# What a YraN family protein asks of a nanobody

Target, a YraN family protein from Persephonella sp.: MKSSQIGRLAEDKAVDLLKKKGYRIVERNFRTKSGEIDIIAQDGNTVVFVEVRFRKNKSFGAPEETVNPRKIKKIVLTANRYISMKNLTGKDIRFDVIAVDTEGIRHIVGAFDLDFI

Starting binder, a nanobody, numbered sequentially along the chain: DVQLVESGGGLVQPGGSLRLSCAASGRTFSTYSMGWFRQAPGKEREFVVAINRRGRTSDAVSLEGRFTISRDNAKNTVYLQINSLRPEDTAVYYCASLYFVRIRGETLIIPLDYWGQGTLVTVSS

Predicted starting complex, target first:
Amino acid sequence: MKSSQIGRLAEDKAVDLLKKKGYRIVERNFRTKSGEIDIIAQDGNTVVFVEVRFRKNKSFGAPEETVNPRKIKKIVLTANRYISMKNLTGKDIRFDVIAVDTEGIRHIVGAFDLDFI
Amino acid sequence: DVQLVESGGGLVQPGGSLRLSCAASGRTFSTYSMGWFRQAPGKEREFVVAINRRGRTSDAVSLEGRFTISRDNAKNTVYLQINSLRPEDTAVYYCASLYFVRIRGETLIIPLDYWGQGTLVTVSS
Repeated sequence: MKSSQIGRLAEDKAVDLLKKKGYRIVERNFRTKSGEIDIIAQDGNTVVFVEVRFRKNKSFGAPEETVNPRKIKKIVLTANRYISMKNLTGKDIRFDVIAVDTEGIRHIVGAFDLDFI
Repeated sequence: DVQLVESGGGLVQPGGSLRLSCAASGRTFSTYSMGWFRQAPGKEREFVVAINRRGRTSDAVSLEGRFTISRDNAKNTVYLQINSLRPEDTAVYYCASLYFVRIRGETLIIPLDYWGQGTLVTVSS
């Protein structure tokens, strides 16, 4: 099958979508001990951390509705490391999800956000 | 990247009060949300209270407002005022930098993995 080849194809589609929307792709597959970020991009002056999700099985909700607190924690901690390494503290940041399934591709801008109370 | 030193713990009687301090080092203290966590013997570390960069606070509902957080950005210090102390408040108290994450109307609290030694609060019977 399996998931690694399909994941690369989904990520490539996500990159193409982001470029068509005018984003600049900064880095792909950024990894730390805490986790990984699939795509790091810029939407103007905003640094965007993008999670790409693929579901070939459509029996339950849309991919972006599969909330996994453990995955969100990994993404946030990894993004925090990136922000620290690149001295981006204080910059505008955003977290997006690009959901890919057999019926298409959806871009969820600001799928989750930091610093809400 | 952030070093945290908790202090102010000690032995107190039920009904008493205690003020804990957390000295943070790091050039960007004012850009983080901060919070207090505690770990009682044999239990998992649990969230107590947090304060965002603008001074808004959030606490664990089960603590009935007995825990008050404040911050002094000029001193890079976070405080925890604990009132009406109870034996079940006995724990090691830790401060942490953290993020609040809002998704689908829920809020997650994600502490950064920079933990100090903590400060022990013991409430005698």

Every structure and outcome below is computed by a prediction model, not measured in a laboratory.

## 1. Y99F/T107N/I110Y

After Y99F/T107N/I110Y, all in the binder's CDR3, how well does it bind? Probably far less well than before, so the starting design remains the working design. Originally, binder Y99 lies against target V76, N80 and L114 and hydrogen-bonds to N80, while I110 nestles among I72, K73, V76 and L77. T107 only grazes F116. With the substitutions, the model finds no reliable placement for any of the three. A bulkier, more polar tyrosine may suit I110's greasy surroundings poorly, but the trio cannot be separated.

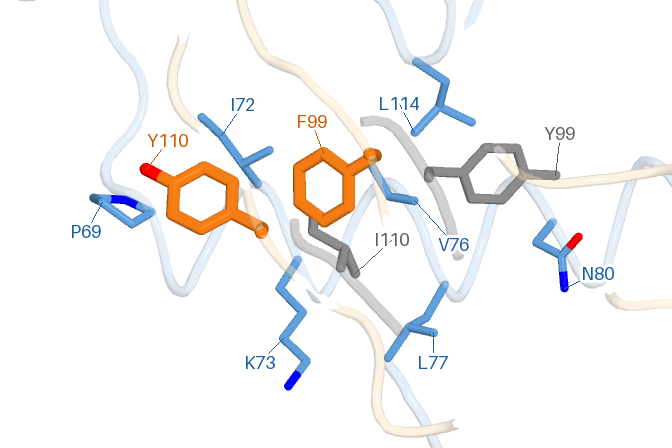
Close-up of Y99F and I110Y, with old side chains gray, new ones orange and target residues P69, I72, K73, V76, L77, N80 and L114 blue. In every panel, a dashed line is a polar contact in that particular model; some don't hold up in repeat predictions, and the text doesn't count them.

## 2. S33E/T57N/R104N

How do S33E in CDR1, T57N in CDR2 and R104N in CDR3 alter the interaction between binder and target? They are predicted to leave it about unaltered, and the working design stays. S33 gives up its hydrogen bond to target D115, and E33 merely brushes F116. Glutamate and D115 are both negative, which may explain that lost bond. N57 loses a faint contact with I117, N104 trades a light touch on E65 for one on T66, and the unchanged F100 no longer rests on I117. These losses do not show up in the overall prediction.

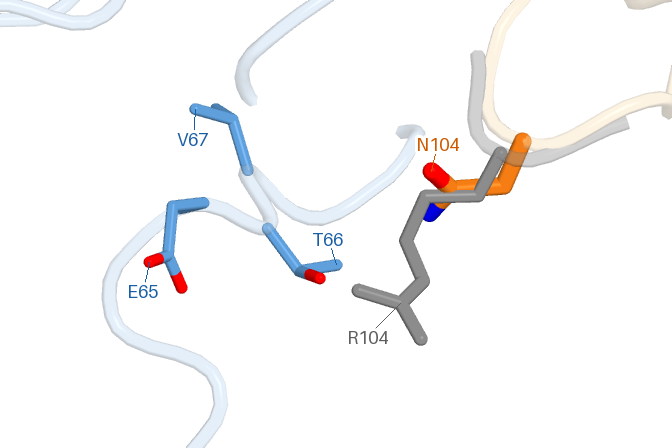
Close-up of R104N near target residues E65, T66 and V67.

## 3. R54G/I103Y

Should the variant with R54G in CDR2 and I103Y in CDR3 bind the target worse than the working design? No, it is predicted to bind better, and it becomes the new working design. R54 had little to lose, with only a slight contact to D115. Y103 keeps I103's neighbors, I72 and F112, adds T66 and V67, and its side chain hydrogen-bonds to the backbone of V67. The larger aromatic ring and its hydroxyl plausibly help, though R54G came along too.

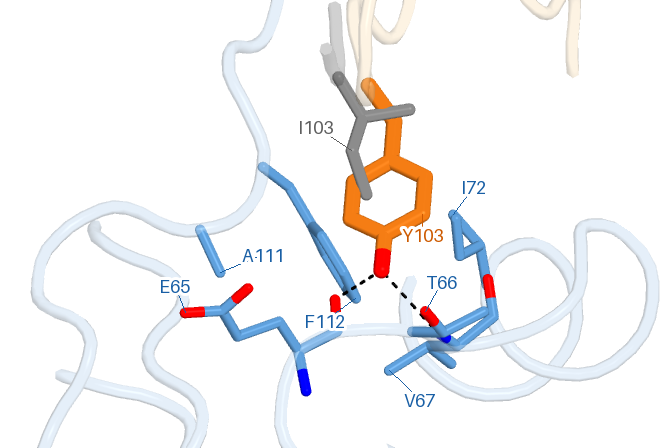
Close-up of I103Y near target residues E65, T66, V67, I72, A111 and F112.

## 4. R102L/R104P

In the computational model, does the CDR3 pair R102L/R104P tighten or loosen the complex? It loosens it, so the working design is unchanged. L102 keeps the backbone hydrogen bond with target D113, but its side chain leans on D115 instead of F116. R104's light touches on E65 and T66 disappear with proline. Nearby, V101 gains F112 while Y103 swaps F112 for P69. Removing two positive charges from a neighborhood containing acidic E65, D113 and D115 is a likely cost, shared between the two substitutions.

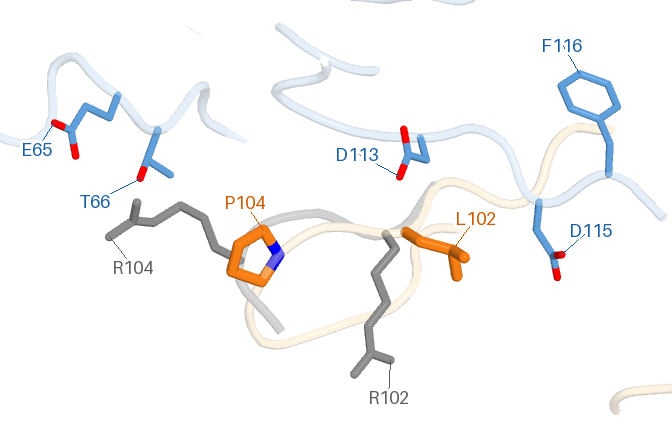
Close-up of R102L and R104P near target residues E65, T66, D113, D115 and F116.

## 5. Y99S/L112F

Relative to the working design, is the CDR3 variant Y99S/L112F a tighter or a looser binder? Looser, by prediction, and it is not carried forward. S99 loses Y99's hydrogen bond to N80 and its broad contact with V76, N80 and L114, leaving faint touches on V76 and D115. F112 keeps L112's contact with N80 and adds L77. Serine is probably too small to replace the tyrosine ring, and the extra contacts from F112 do not make up the difference.

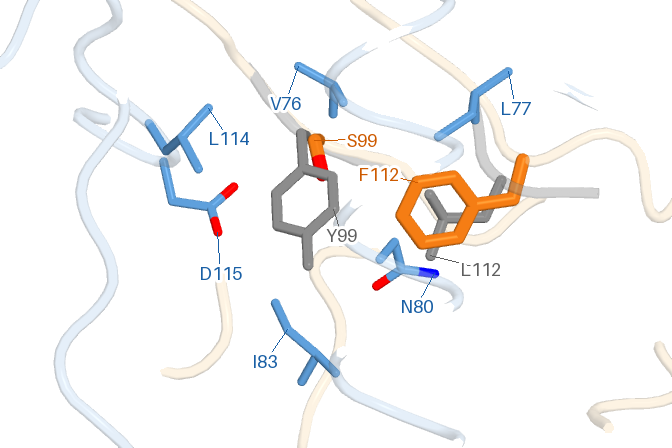
Close-up of Y99S and L112F near target residues V76, L77, N80, I83, L114 and D115.

## 6. F100L/Y103F

After F100L/Y103F, both in CDR3, how well does the binder bind? Probably about as well as before, so the working design stays. Residue 100 keeps its backbone hydrogen bond with D115, although leucine loses phenylalanine's packing against D115 and I117. F103 still meets I72 and F112 but gives up T66, V67 and the tyrosine's hydrogen bond to V67's backbone. The surviving backbone bond and aromatic ring may be enough to hold the prediction level.

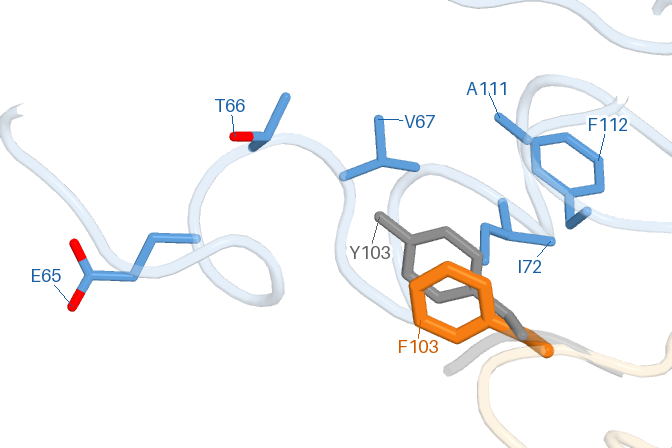
Close-up of Y103F near target residues E65, T66, V67, I72, A111 and F112.

## 7. F100H/I110V

How does the CDR3 pair F100H/I110V alter the interaction? It is predicted to enhance it, and this variant becomes the working design. H100 retains the backbone hydrogen bond with D115 but not the side-chain packing. V110 keeps K73, V76 and L77 and drops I72. Elsewhere, R53 and Y99 both reach F116 and V101 reaches V76, while S33 loses its bond to D115, R56 leaves I117 and V101 leaves L114. The slimmer valine may let the loop settle differently, but neither substitution can claim the gain alone.

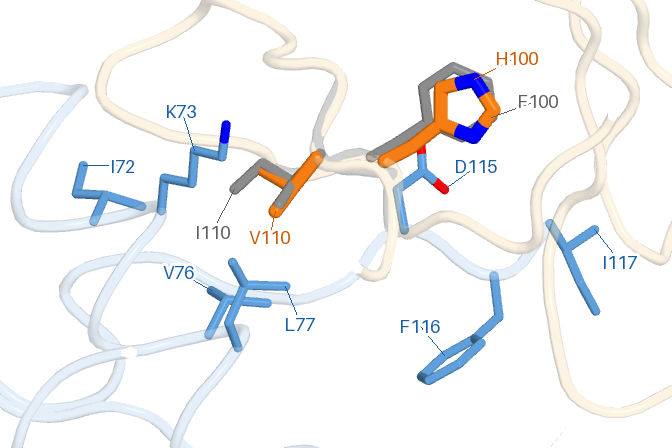
Close-up of I110V and F100H near target residues I72, K73, V76, L77, D115, F116 and I117.

## 8. Y32E/Y103H

Should the variant with Y32E in CDR1 and Y103H in CDR3 bind worse than the working design? Yes, worse, according to the model, and the working design stands. Y32 hydrogen-bonds to N80, whereas E32 sits against F116. H103 keeps I72 and F112 but loses V67, including the bond to its backbone. R102 gains a salt bridge with D115, while R53 leaves F116. A charged glutamate against the greasy F116 looks like a poor exchange for the N80 bond, though Y103H may contribute.

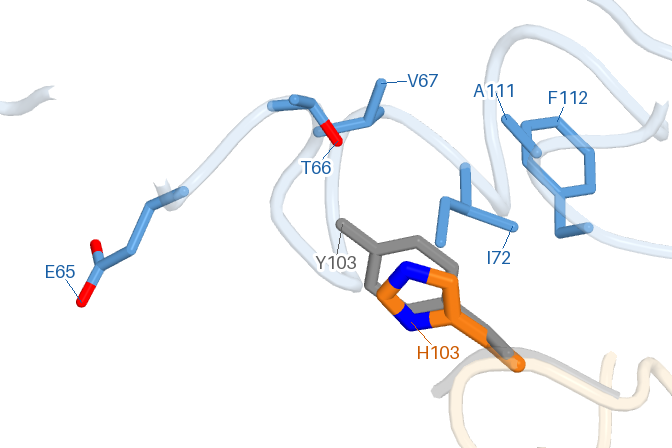
Close-up of Y103H near target residues E65, T66, V67, I72, A111 and F112.

## 9. S58H/V101A

Does S58H in CDR2 with V101A in CDR3 tighten or loosen the modelled complex? It loosens it greatly, and the working design is kept. S58 has no lasting contact, and H58 gains one with I117. V101 rests on V76 and F112, while A101 only skims I72, D113 and L114. Alanine's smaller side chain offers less hydrophobic surface, which may account for part of the fall, but the contacts do not explain its size.

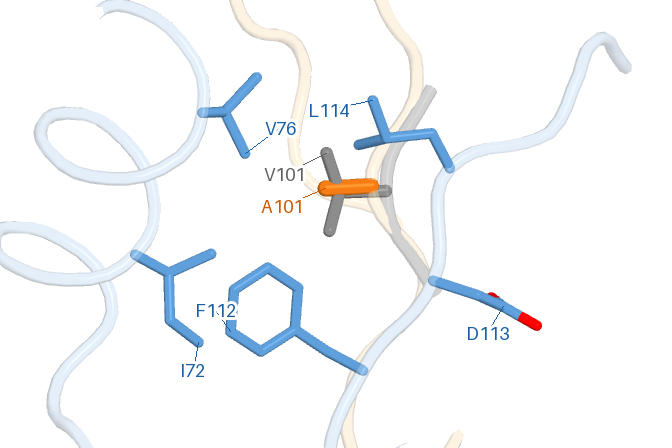
Close-up of V101A near target residues I72, V76, F112, D113 and L114.

## 10. S58H/L108I

Is the variant with S58H in CDR2 and L108I in CDR3 a tighter or a looser binder than the working design? Looser, the model suggests, so it is set aside. This time H58 finds no stable partner. I108 keeps L108's contacts with P69 and I72 and even adds K73. Y103 gains A111, and R53 loses F116. The contacts give no clear reason for the decline.

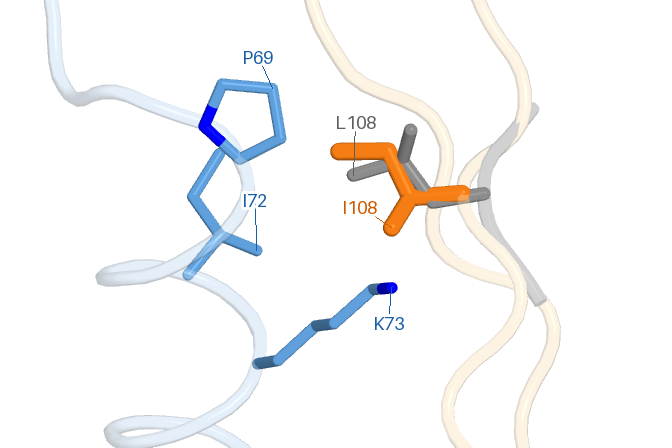
Close-up of L108I near target residues P69, I72 and K73.

## 11. Y103D/Y114L

After Y103D/Y114L, both in CDR3, how well does the binder bind? Probably far less well than before, and the working design stays. Y103 contacts V67, I72 and F112 and bonds to V67's backbone; Y114 has no steady target contact. Neither replacement gets a trustworthy position in the model. A small, negative aspartate is likely ill suited to the hydrophobic spot Y103 fills, though Y114L could also disturb the loop.

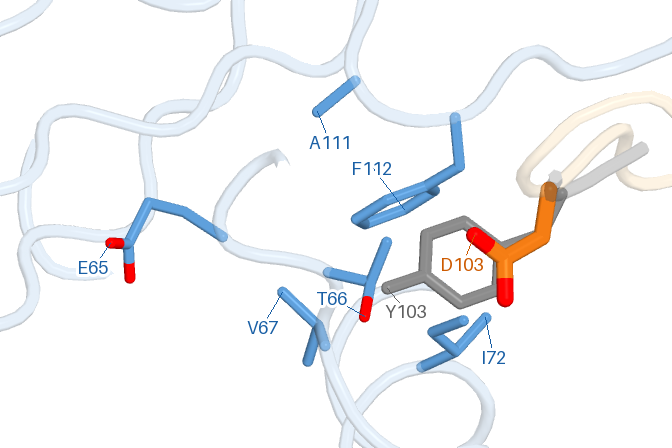
Close-up of Y103D near target residues E65, T66, V67, I72, A111 and F112.

## 12. S33A/H100L/V101A

How do S33A in CDR1 and H100L/V101A in CDR3 alter the interaction? By prediction they leave it about the same, so the working design does not change. A33 loses only a faint touch on D115. L100 preserves the backbone hydrogen bond with D115. A101 again gives up firm contact with V76 and F112, keeping slight touches on V76, D113 and L114. Any cost of the smaller alanine may be offset by its companions here.

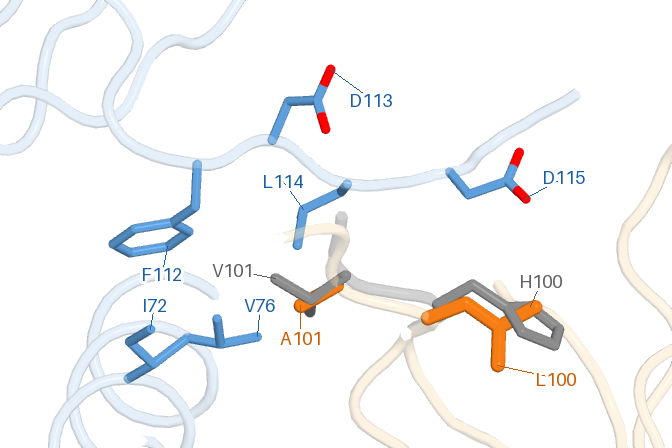
Close-up of V101A and H100L near target residues I72, V76, F112, D113, L114 and D115.

## 13. G54R/Y103F/P111A

Should the variant with G54R in CDR2 and Y103F/P111A in CDR3 bind worse than the working design? Yes, it is predicted to be worse, and it goes no further. R54 packs against I117, where G54 only grazed F116. F103 keeps I72 and F112 but loses V67 and the bond to its backbone. A111 touches L77 as lightly as P111 did, and R102 leaves D115. Phenylalanine lacks the hydroxyl needed for the V67 bond, a possible cost, yet step 6 absorbed the same loss.

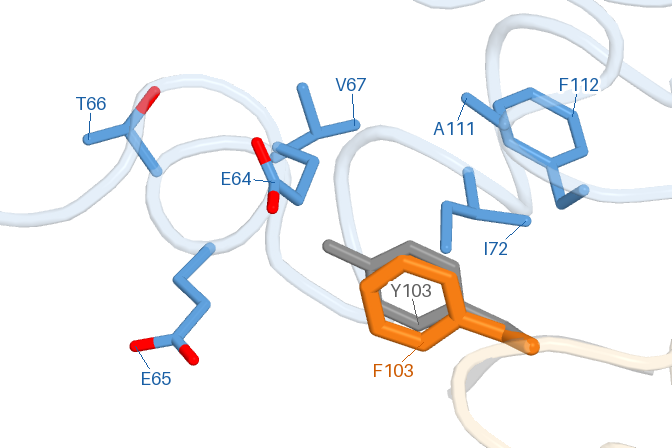
Close-up of Y103F near target residues E64, E65, T66, V67, I72, A111 and F112.

## 14. S33A/S58H/H100L

Does S33A in CDR1, S58H in CDR2 and H100L in CDR3 tighten or loosen the modelled complex? It tightens it, and this becomes the working design. A33 loses a faint touch on D115, H58 gains one there, and L100 keeps its backbone hydrogen bond with the same residue. Meanwhile N52 leaves I117 and V110 leaves V76. The listed contacts mostly shrink, so they do not explain the improvement.

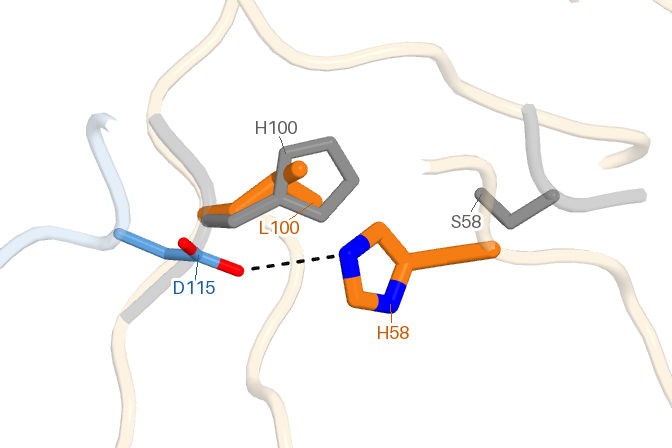
Close-up of H100L and S58H near target residue D115.

## 15. Y99Q/H58R/I109D

Is the variant with H58R in CDR2 and Y99Q/I109D in CDR3 a tighter or a looser binder than the working design? Much looser, by prediction, so the working design remains. Q99 still meets V76 and L114 but loses N80, both the packing and the hydrogen bond. Y32's bond to N80 goes as well. R58 and D109 lose the slight contacts their predecessors had with D115 and K73. L100 gains D115 while R102 leaves it. Losing the tyrosine's aromatic ring is a plausible part of the damage.

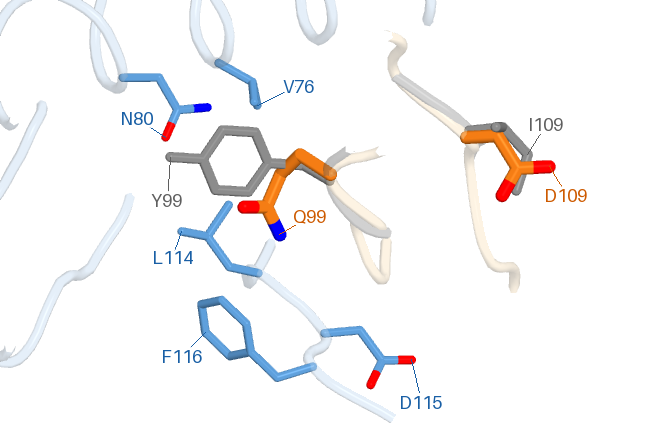
Close-up of Y99Q and I109D near target residues V76, N80, L114, D115 and F116.

## The resulting design

The best design overall is the one from step 14, predicted to bind far better than the start. It carries S33A, R54G, S58H, F100L, I103Y and I110V.

Final binder: DVQLVESGGGLVQPGGSLRLSCAASGRTFSTYAMGWFRQAPGKEREFVVAINRGGRTHDAVSLEGRFTISRDNAKNTVYLQINSLRPEDTAVYYCASLYLVRYRGETLIVPLDYWGQGTLVTVSS

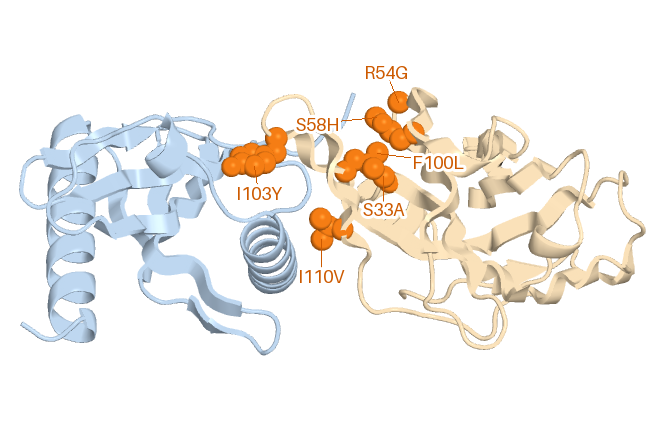
The whole final complex, with the target pale blue, the binder pale orange and side chains that differ from the start shown as orange spheres.

## What this target wants from a binder

The predictions favor a CDR3 that carries most of the interface. Position 99 favors tyrosine, which packs on V76, N80 and L114 and bonds to N80; phenylalanine, serine and glutamine all appeared in weaker variants, though never alone. Position 103 favors a large aromatic beside V67, I72 and F112. Tyrosine is the safest choice, phenylalanine gave mixed results, and histidine and aspartate came with losses.

Around I72, K73, V76 and L77, compact hydrophobic side chains suit best: valine at 110, leucine at 108 and, less certainly, valine at 101, where alanine gave mixed results. Position 100 accepts phenylalanine, histidine or leucine, perhaps because its backbone makes the lasting bond to D115.

Near E65, D113 and D115, arginines at 102 and 104 look worth keeping together, although R104N was tolerated in one combination. Tyrosine at 32 is also worth keeping for its bond to N80. Avoid putting acidic groups at 103 or bulky tyrosine at 110. Treat the helpful changes at 33, 54 and 58 as provisional, since each came with others.